Engineer: The site on this LPD7 domain-containing protein from Campylobacter jejuni mixes strand edges, which offer backbone hydrogen bonds, with greasy helix surfaces and charged loops. How does one minibinder satisfy all of them?

The target is: LFRSKVQDNGDSIALNSKNSQNMSEKVSLMLKMAMAKGWDLDNLNIKGSDKFKAEYYKQIAEIQKNKIKELENDFKAKEQKNNEIHQKENKNDLRAIFDTQNDKIKLDSINQKINQIKQELATLTKKSQDLEFIEHLSSHNLS

The starting binder is: QRRRRINIVLTRNGGRIRAMVFDADDDDDEVFVITPGDTTVVIVPTEVDDDDDIERAVAAAARAYFPN

Folding the sequences together gives this model.
């Protein structure tokens, strides 16, 4: 629904657009291009209006929410499998003790990743909300 | 004077400087840029007399914003 020109020079993705219409679609397109280029979405620089930045942080936060959901599912599946294994084995067996410690390390690693992403998500959400609030104030006439 | 308005987007990654040029005919034209974290970005609003001056304007902007 927009006729904006998009350019990709290898090191950057740039979009020339009139006003802020269709911002969600514009940001979605640019993020898809960045992902197709293999860029690290956790380490991007952006320039643009406050409305563009707010939508950018919102969509990055949605991606991070999906990552958390996937990791939580992975954690639960591994935890259930580990519990089933331990119920079937003799708990004094040296192999069972070693496998239990290794399983705990793997579960802790997933949980640490989840907590890290939750902290990032809170930051992204706050940035987006702050920018939307600033944009809202700029658009209001108090006369 | 009827001068053409453009937006020059300059990027630097390491020693490489690249440029993109966008028309800025309307006051509400905006440029949005996404780059990897090791890329420096500057957007330079510029006026030129005609298309023949664009390359010179880009070179001048690059010298002004990335002198080294």
């Amino acid at each position: 629904l927009f006729r904006s020109k998009v350019q990709d020079n290898g090191d950057s993705i740039a979009l020339n657009s009139k006003n802020s219409q269709n911002m969600s679609e514009k940001v979605s397109l640019m993020l898809k291009m960045a992902m197709a280029k293999g860029w690290d979405l956790d380490n991007l620089n952006i320039k643009g209006s406050d409305k563009f930045k707010a939508e950018y942080y919102k969509q990055i936060a949605e991606i991070q929410k999906n990552k958390i959901k996937e990791l939580e599912n992975d954690f639960k599946a591994k935890e259930q499998k580990n519990n089933e294994i331990h119920q079937k084995e003799n708990k004094n067996d040296l192999r069972a003790i070693f496998d239990t410690q290794n399983d705990k390390i793997k579960l802790d690693s997933i949980n640490q990743k989840i907590n890290q992403i939750k902290q990032e998500l809170a930051t992204l959400t706050k940035k987006s909300q702050d920018l939307e609030f600033i944009e809202h104030l700029s658009s209001h006439n108090l006369s | 004077q009827r001068r053409r308005r453009i937006n020059i987007v300059l990027t630097r990654n390491g020693g490489r400087i690249r440029a993109m040029v966008f028309d800025a005919d309307d006051d509400d034209d905006e440029v949005f840029v996404i780059t990897p974290g090791d890329t420096t970005v500057v957007i330079v609003p510029t006026e030129v007399d005609d298309d023949d001056d664009i390359e010179r304007a880009v070179a001048a902007a690059a010298r002004a914003y990335f002198p080294n």

Analyst: Its third strand lies between target strands and pairs with both, while its second strand rests against the stretch around the target's Gln7. Every structure and every conclusion about binding here is computed, not measured. Each mutant is compared with the incumbent, the best design so far.

Engineer: What happens with D26K? The binder's Asp26, in a loop, only grazes the target's Lys18.

Analyst: It is predicted to be neutral, and the incumbent stays. The new lysine finds no lasting partner, so the charge reversal probably happens too far out to matter.

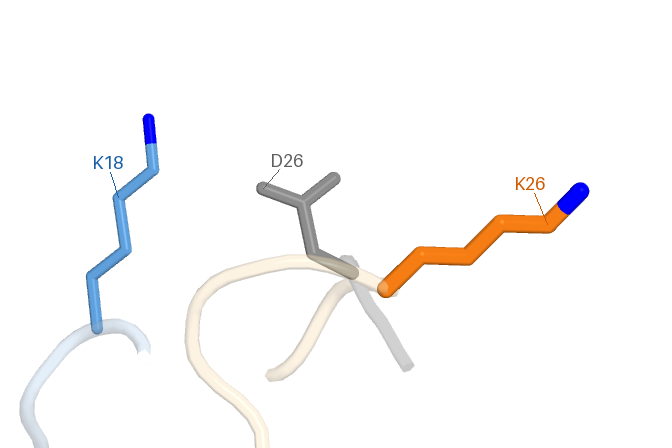
D26K near the target's Lys18, with the old side chain gray, the new one orange and target residues blue. Each close-up shows one of several predicted models, with close polar atoms joined by dashes; the discussion ignores those that don't recur across predictions.

Engineer: And R18K, on the second strand? The binder's Arg18 lies against the target's Asn9 and Asp11, hydrogen-bonding to the backbone of the former and forming a salt bridge with the latter.

Analyst: Predicted affinity is higher, and this mutant becomes the incumbent. Lysine keeps those interactions, and the binder's Thr11 gains a hydrogen bond to the target's Asn9. Perhaps the slimmer cation lets this loop settle closer.

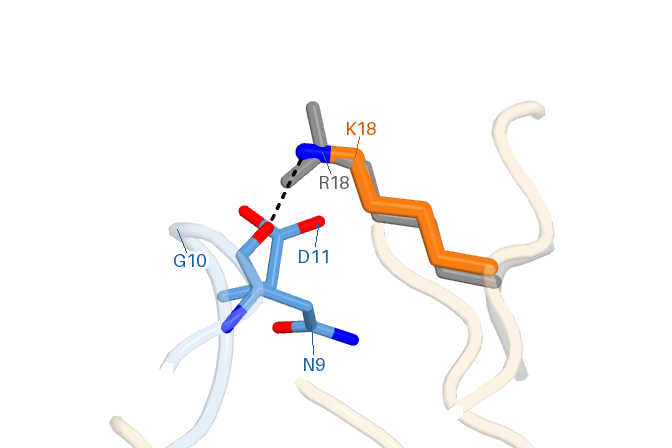
R18K beside the target's Asn9, Gly10 and Asp11.

Engineer: On the third strand, Phe32 pairs its backbone with the target's Leu15 and touches Ser17, Met23, Met30, Gly48 and Phe52. What about F32Y?

Analyst: Computed binding is about the same, so phenylalanine stays. Tyrosine keeps the pairing and most neighbors, trading Gly48 for contact with Leu15. The hydroxyl seems tolerated but finds no hydrogen bond.

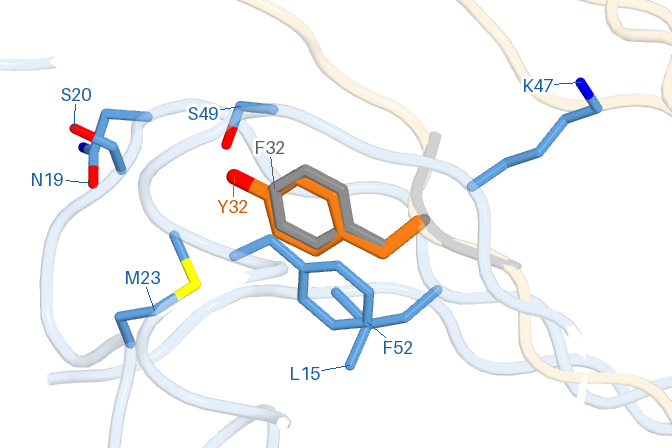
F32Y among the target's Leu15, Met23 and Phe52.

Engineer: F22A removes a second-strand ring that covers the target's Gln7, Ala14 and Asn16. How does it fare?

Analyst: It is predicted to be neutral and is not kept. Alanine reaches only Asn16, and some contacts elsewhere lapse, but the binder's Asp23 gains a salt bridge with the target's Lys5, which may compensate.

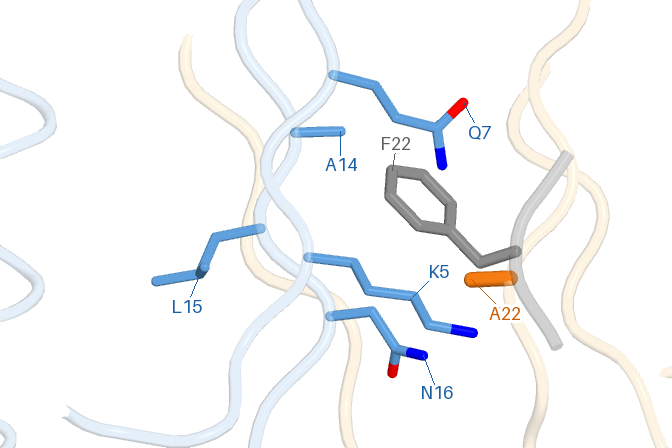
F22A facing the target's Lys5, Gln7, Ala14 and Asn16.

Engineer: What if that same ring becomes histidine, F22H?

Analyst: The modelled interaction gets weaker. Histidine touches the target's Gln7 and Asn16 but not Ala14, and the binder's Val21 loses its backbone hydrogen bond to Gln7. Since alanine is tolerated, the trouble may be polarity rather than lost bulk.

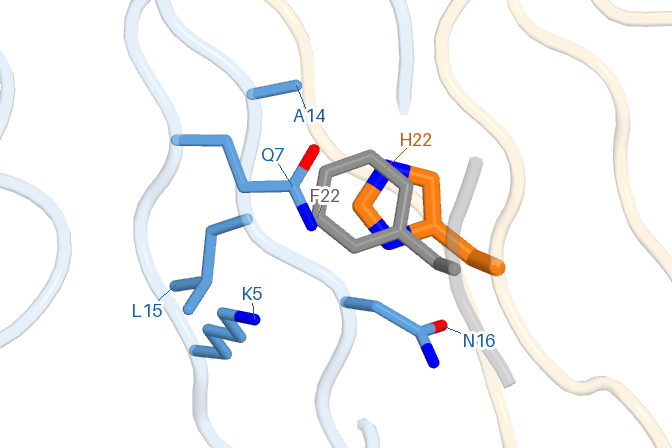
F22H with the target's Gln7, Ala14 and Asn16.

Engineer: Val33, in the third strand, pairs its backbone with the target's Lys47. What does V33F do?

Analyst: Computed binding goes down sharply. The pairing survives and the ring touches the target's Ala14 and Lys47, but the binder's Ile34 loses the target's Phe52, and its Asp29 loses a salt bridge to the target's Lys18. The bulk probably shifts the strand out of its seat.

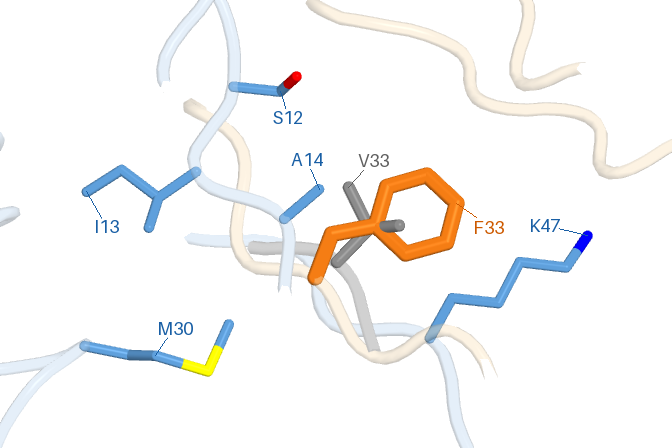
V33F near the target's Ala14 and Lys47.

Engineer: Its neighbor Ile34 pairs with the target's Ile13 and nestles among Met30, Leu44, Ile46, Phe52 and Tyr56. And I34K?

Analyst: It is predicted to be strongly deleterious. No reliable binding arrangement emerges, so there are no new contacts to describe. Burying a charge in that hydrophobic pocket would mean stripping away its water for little return, the likely cause.

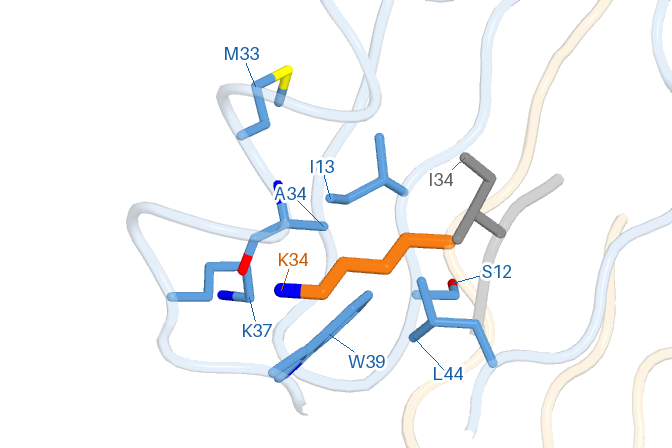
I34K overlaid on the incumbent's pose, near the target's Ile13, Trp39 and Leu44.

Engineer: In the loop after that strand, Gly37 hydrogen-bonds through its backbone to the target's Asn43 and Asn45. What comes of G37A?

Analyst: Predicted affinity rises, making this the incumbent, with R18K carried along. The bonds persist and the methyl rests against Asn43. Farther off, the binder's Asn7 and Asp29 gain hydrogen bonds to the target's Asn16, though Asp29 gives up its salt bridge. Alanine may both add contact and steady a flexible loop.

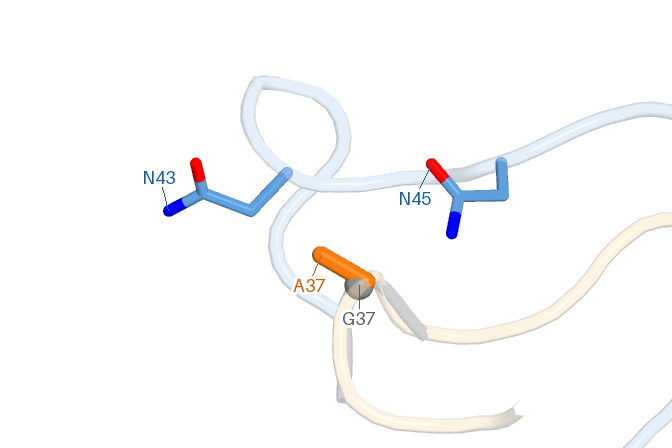
G37A beside the target's Asn43 and Asn45.

Engineer: Phe32 now touches the target's Leu15, Ser17, Met23, Met30 and Phe52. How about F32W?

Analyst: The modelled interaction weakens. Tryptophan keeps those neighbors and reaches the target's Lys26, but the binder's Asn7 and Asp29 let go of Asn16. The pocket seems to fit a single ring better than a fused pair.

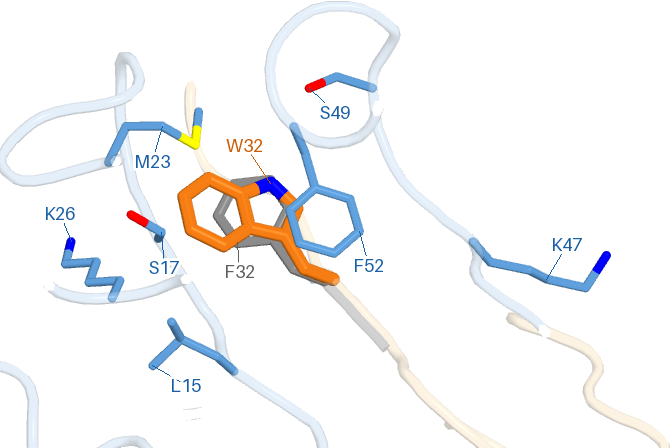
F32W among the target's Leu15, Met23, Lys26 and Phe52.

Engineer: Met20, on the second strand, lies across the target's Gln7, Asn9 and Ala14. What does M20L change?

Analyst: Predicted affinity holds level, so methionine remains. Leucine keeps Gln7 and Asn9, while the binder's Val33 takes over contact with Ala14. Either nonpolar side chain apparently covers this patch adequately.

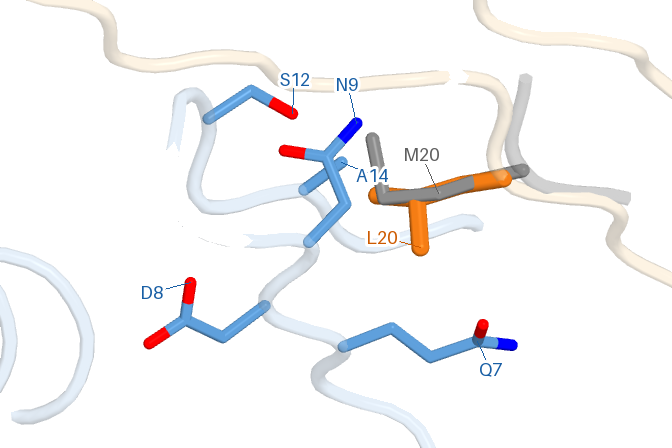
M20L against the target's Gln7, Asn9 and Ala14.

Engineer: The binder's Asn7, on the first strand, hydrogen-bonds to the target's Asn16. What about N7E?

Analyst: Predicted affinity is much lower. Glutamate makes no stable target contact, and the binder's Asp29 also loses Asn16. A longer side chain that cannot donate a hydrogen bond may disturb this polar network, particularly by adding negative charge near the binder's acidic loop.

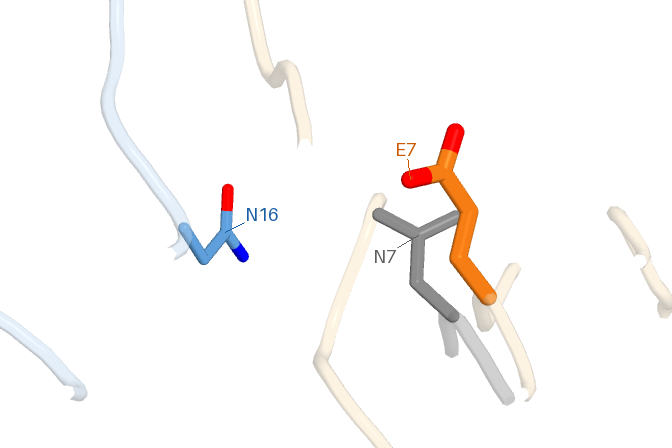
N7E near the target's Asn16.

Engineer: Ala37 touches the target's Asn43 and bonds by its backbone to Asn43 and Asn45. Where does A37R lead?

Analyst: It is predicted to be neutral, so alanine stays. Arginine preserves those contacts and adds a hydrogen bond to Asn43. The position evidently has room, but a probably exposed bond competes with water and earns little.

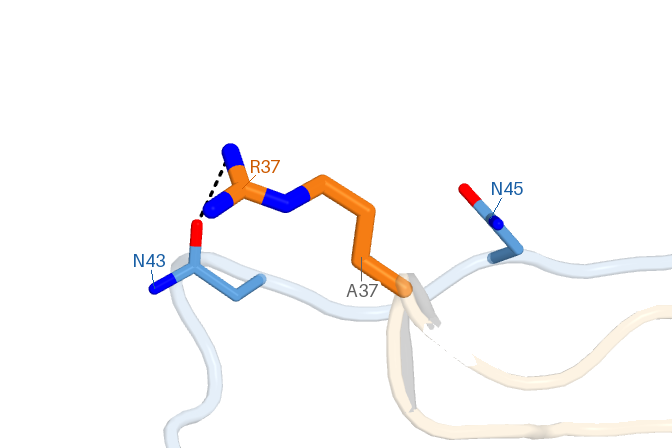
A37R alongside the target's Asn43 and Asn45.

Engineer: Returning to Val33 and its backbone pairing with the target's Lys47, what does V33R do?

Analyst: Computed binding falls steeply, and the mutant has no trustworthy placement on the target. Together with phenylalanine, this suggests that large side chains do not fit here. Positive charge near Lys47 could add to the problem.

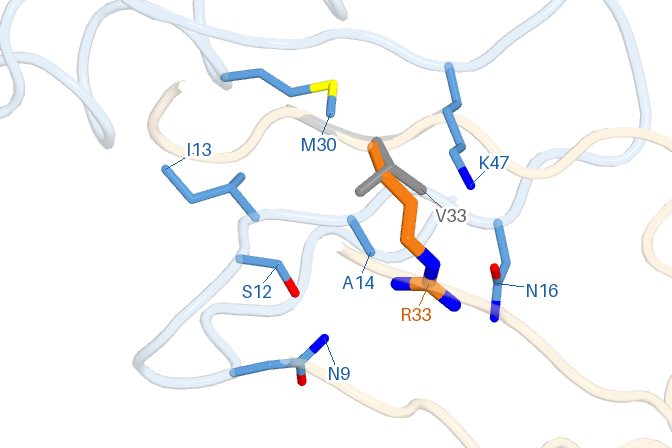
V33R with the target's Ser12, Ala14 and Lys47.

Engineer: Thr35, on the third strand, touches the target's Ser12 and pairs with Asn45. And T35D?

Analyst: The modelled interaction is essentially unchanged, and threonine is retained. Aspartate keeps the pairing and adds a hydrogen bond to Asn45, but the binder's Ala37 loses its own bond there and Ile34 loses the target's Ile46. Gains and losses plausibly cancel.

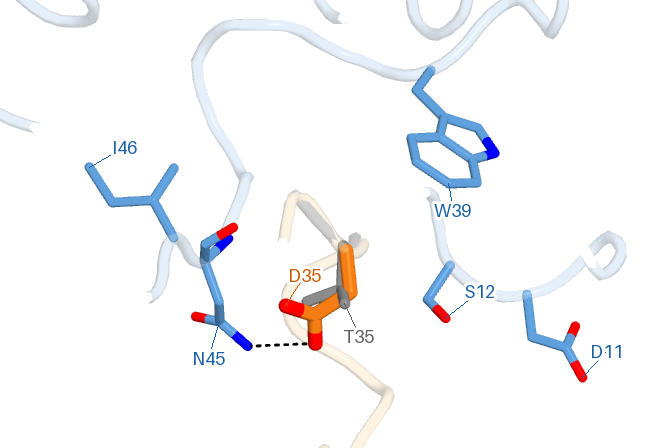
T35D near the target's Ser12 and Asn45.

Engineer: Val21, on the second strand, meets the target through a backbone hydrogen bond to Gln7. What follows from V21A?

Analyst: It is predicted to be deleterious. That bond disappears, and alanine merely brushes the target's Leu1 and Gln7. Valine's branched side chain favors strand geometry, so it may be holding the backbone in place.

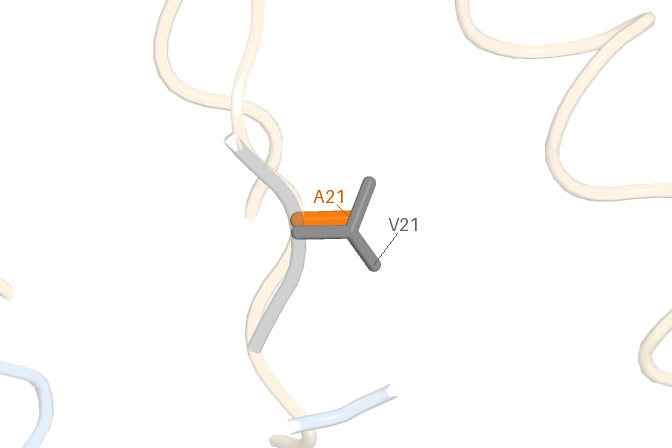
V21A, with no target residue near enough to be drawn.

Engineer: Glu30, on the third strand, pairs with the target's Ser17 and touches Asn19. How does E30L fare?

Analyst: Predicted affinity is lower. Leucine keeps the pairing but leaves Asn19, the binder's Asn7 loses Asn16, and the binder's acidic loop rearranges around the target's Lys18. This polar rim probably suits a polar side chain better.

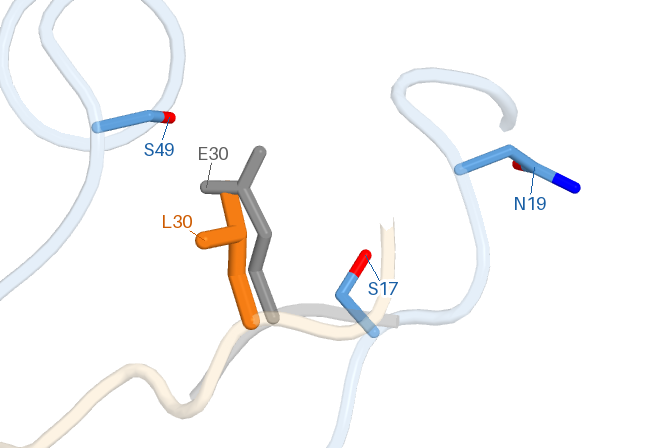
E30L beside the target's Ser17, Asn19 and Ser49.

Engineer: The binder's Lys18 bonds to the backbone of the target's Asn9 and forms a salt bridge with Asp11. What about K18L?

Analyst: Computed binding goes down. Leucine still touches both residues but can make neither polar interaction. The binder's Arg16 picks up a salt bridge to Asp11, apparently without making up the loss.

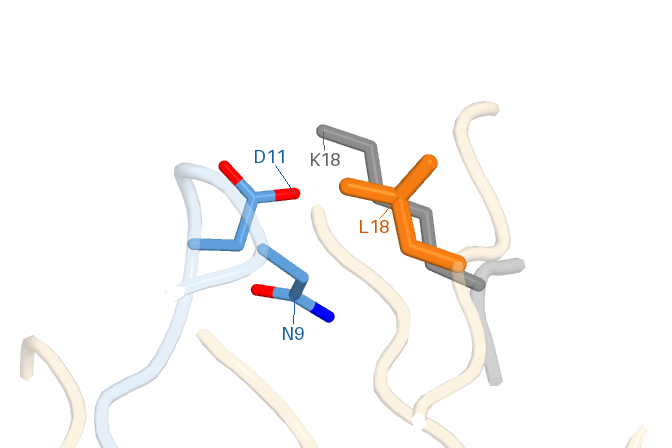
K18L facing the target's Asn9 and Asp11.

Engineer: Val31, in the third strand, rests against the target's Asn16. What is the effect of V31I?

Analyst: It is predicted to be neutral, leaving the incumbent in place. Isoleucine makes the same contact, and its extra carbon seems to add nothing. The binder's Asn7 loses its bond to Asn16 here too, so that loss alone probably cannot explain N7E.

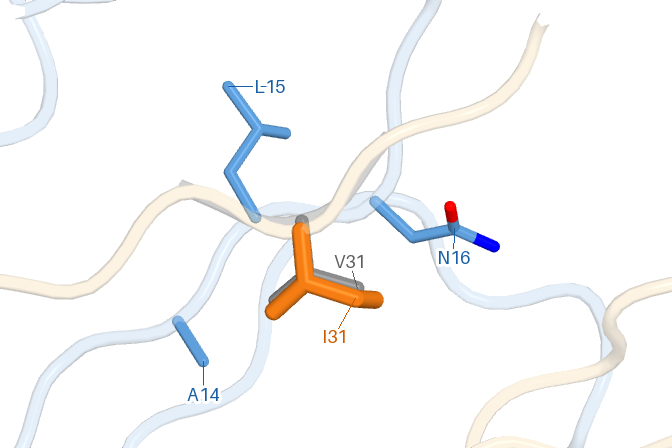
V31I next to the target's Ala14, Leu15 and Asn16.

Engineer: Phe22 now spans the target's Lys5, Gln7, Ala14 and Asn16. What happens with F22S?

Analyst: The modelled interaction gets weaker. Serine touches only Asn16, and the binder's Asn7, Asp29 and Val31 all lose that residue. With histidine, this suggests that polar replacements suit the spot poorly, although the alanine comparison comes from an earlier incumbent.

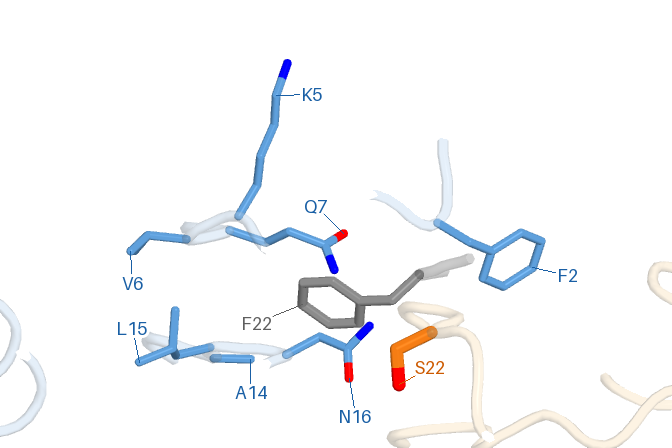
F22S near the target's Lys5, Gln7, Ala14 and Asn16.

Engineer: Which design is best overall?

Analyst: The one carrying R18K and G37A. Its predicted affinity is much higher than the starting binder's, and its interface is modelled with confidence.

Its sequence is: QRRRRINIVLTRNGGRIKAMVFDADDDDDEVFVITPADTTVVIVPTEVDDDDDIERAVAAAARAYFPN

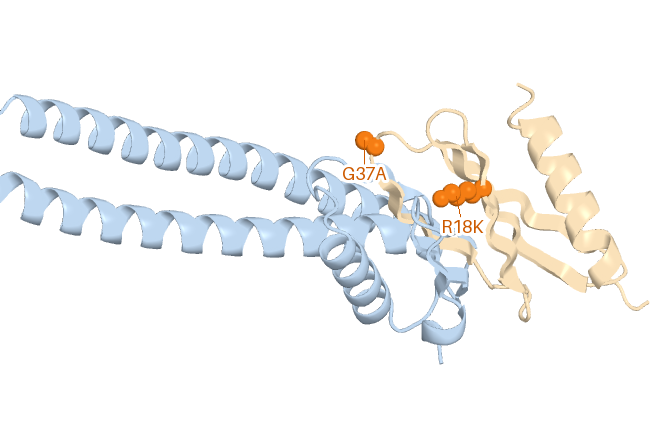
The final complex, with the target pale blue, the binder pale orange and the changed side chains as orange spheres.

Engineer: So what does this target want from a binder?

Analyst: The predictions favor a third strand whose backbone pairs with the target's Ile13, Leu15 and Ser17 on one side and Asn45 and Lys47 on the other. On that strand, they favor hydrophobic Ile34 in the pocket by the target's Leu44 and Ile46, a single aromatic ring at 32 by Met23 and Phe52, and compact valine at 33.

Around this core, the preferred binder has lysine at 18 for the target's Asp11, alanine or arginine rather than glycine at 37, strand-forming valine at 21, nonpolar side chains at 20 and 22, asparagine at 7 and glutamate at 30. Positions 26, 31 and 35 tolerate the replacements tried.

The predictions argue most strongly against charge at 34, bulk at 33 and glutamate at 7. They also disfavor tryptophan at 32, alanine at 21, polar residues at 22 and leucine at 18 or 30. An added contact is expected to help only if the surrounding interface stays seated, and not always then.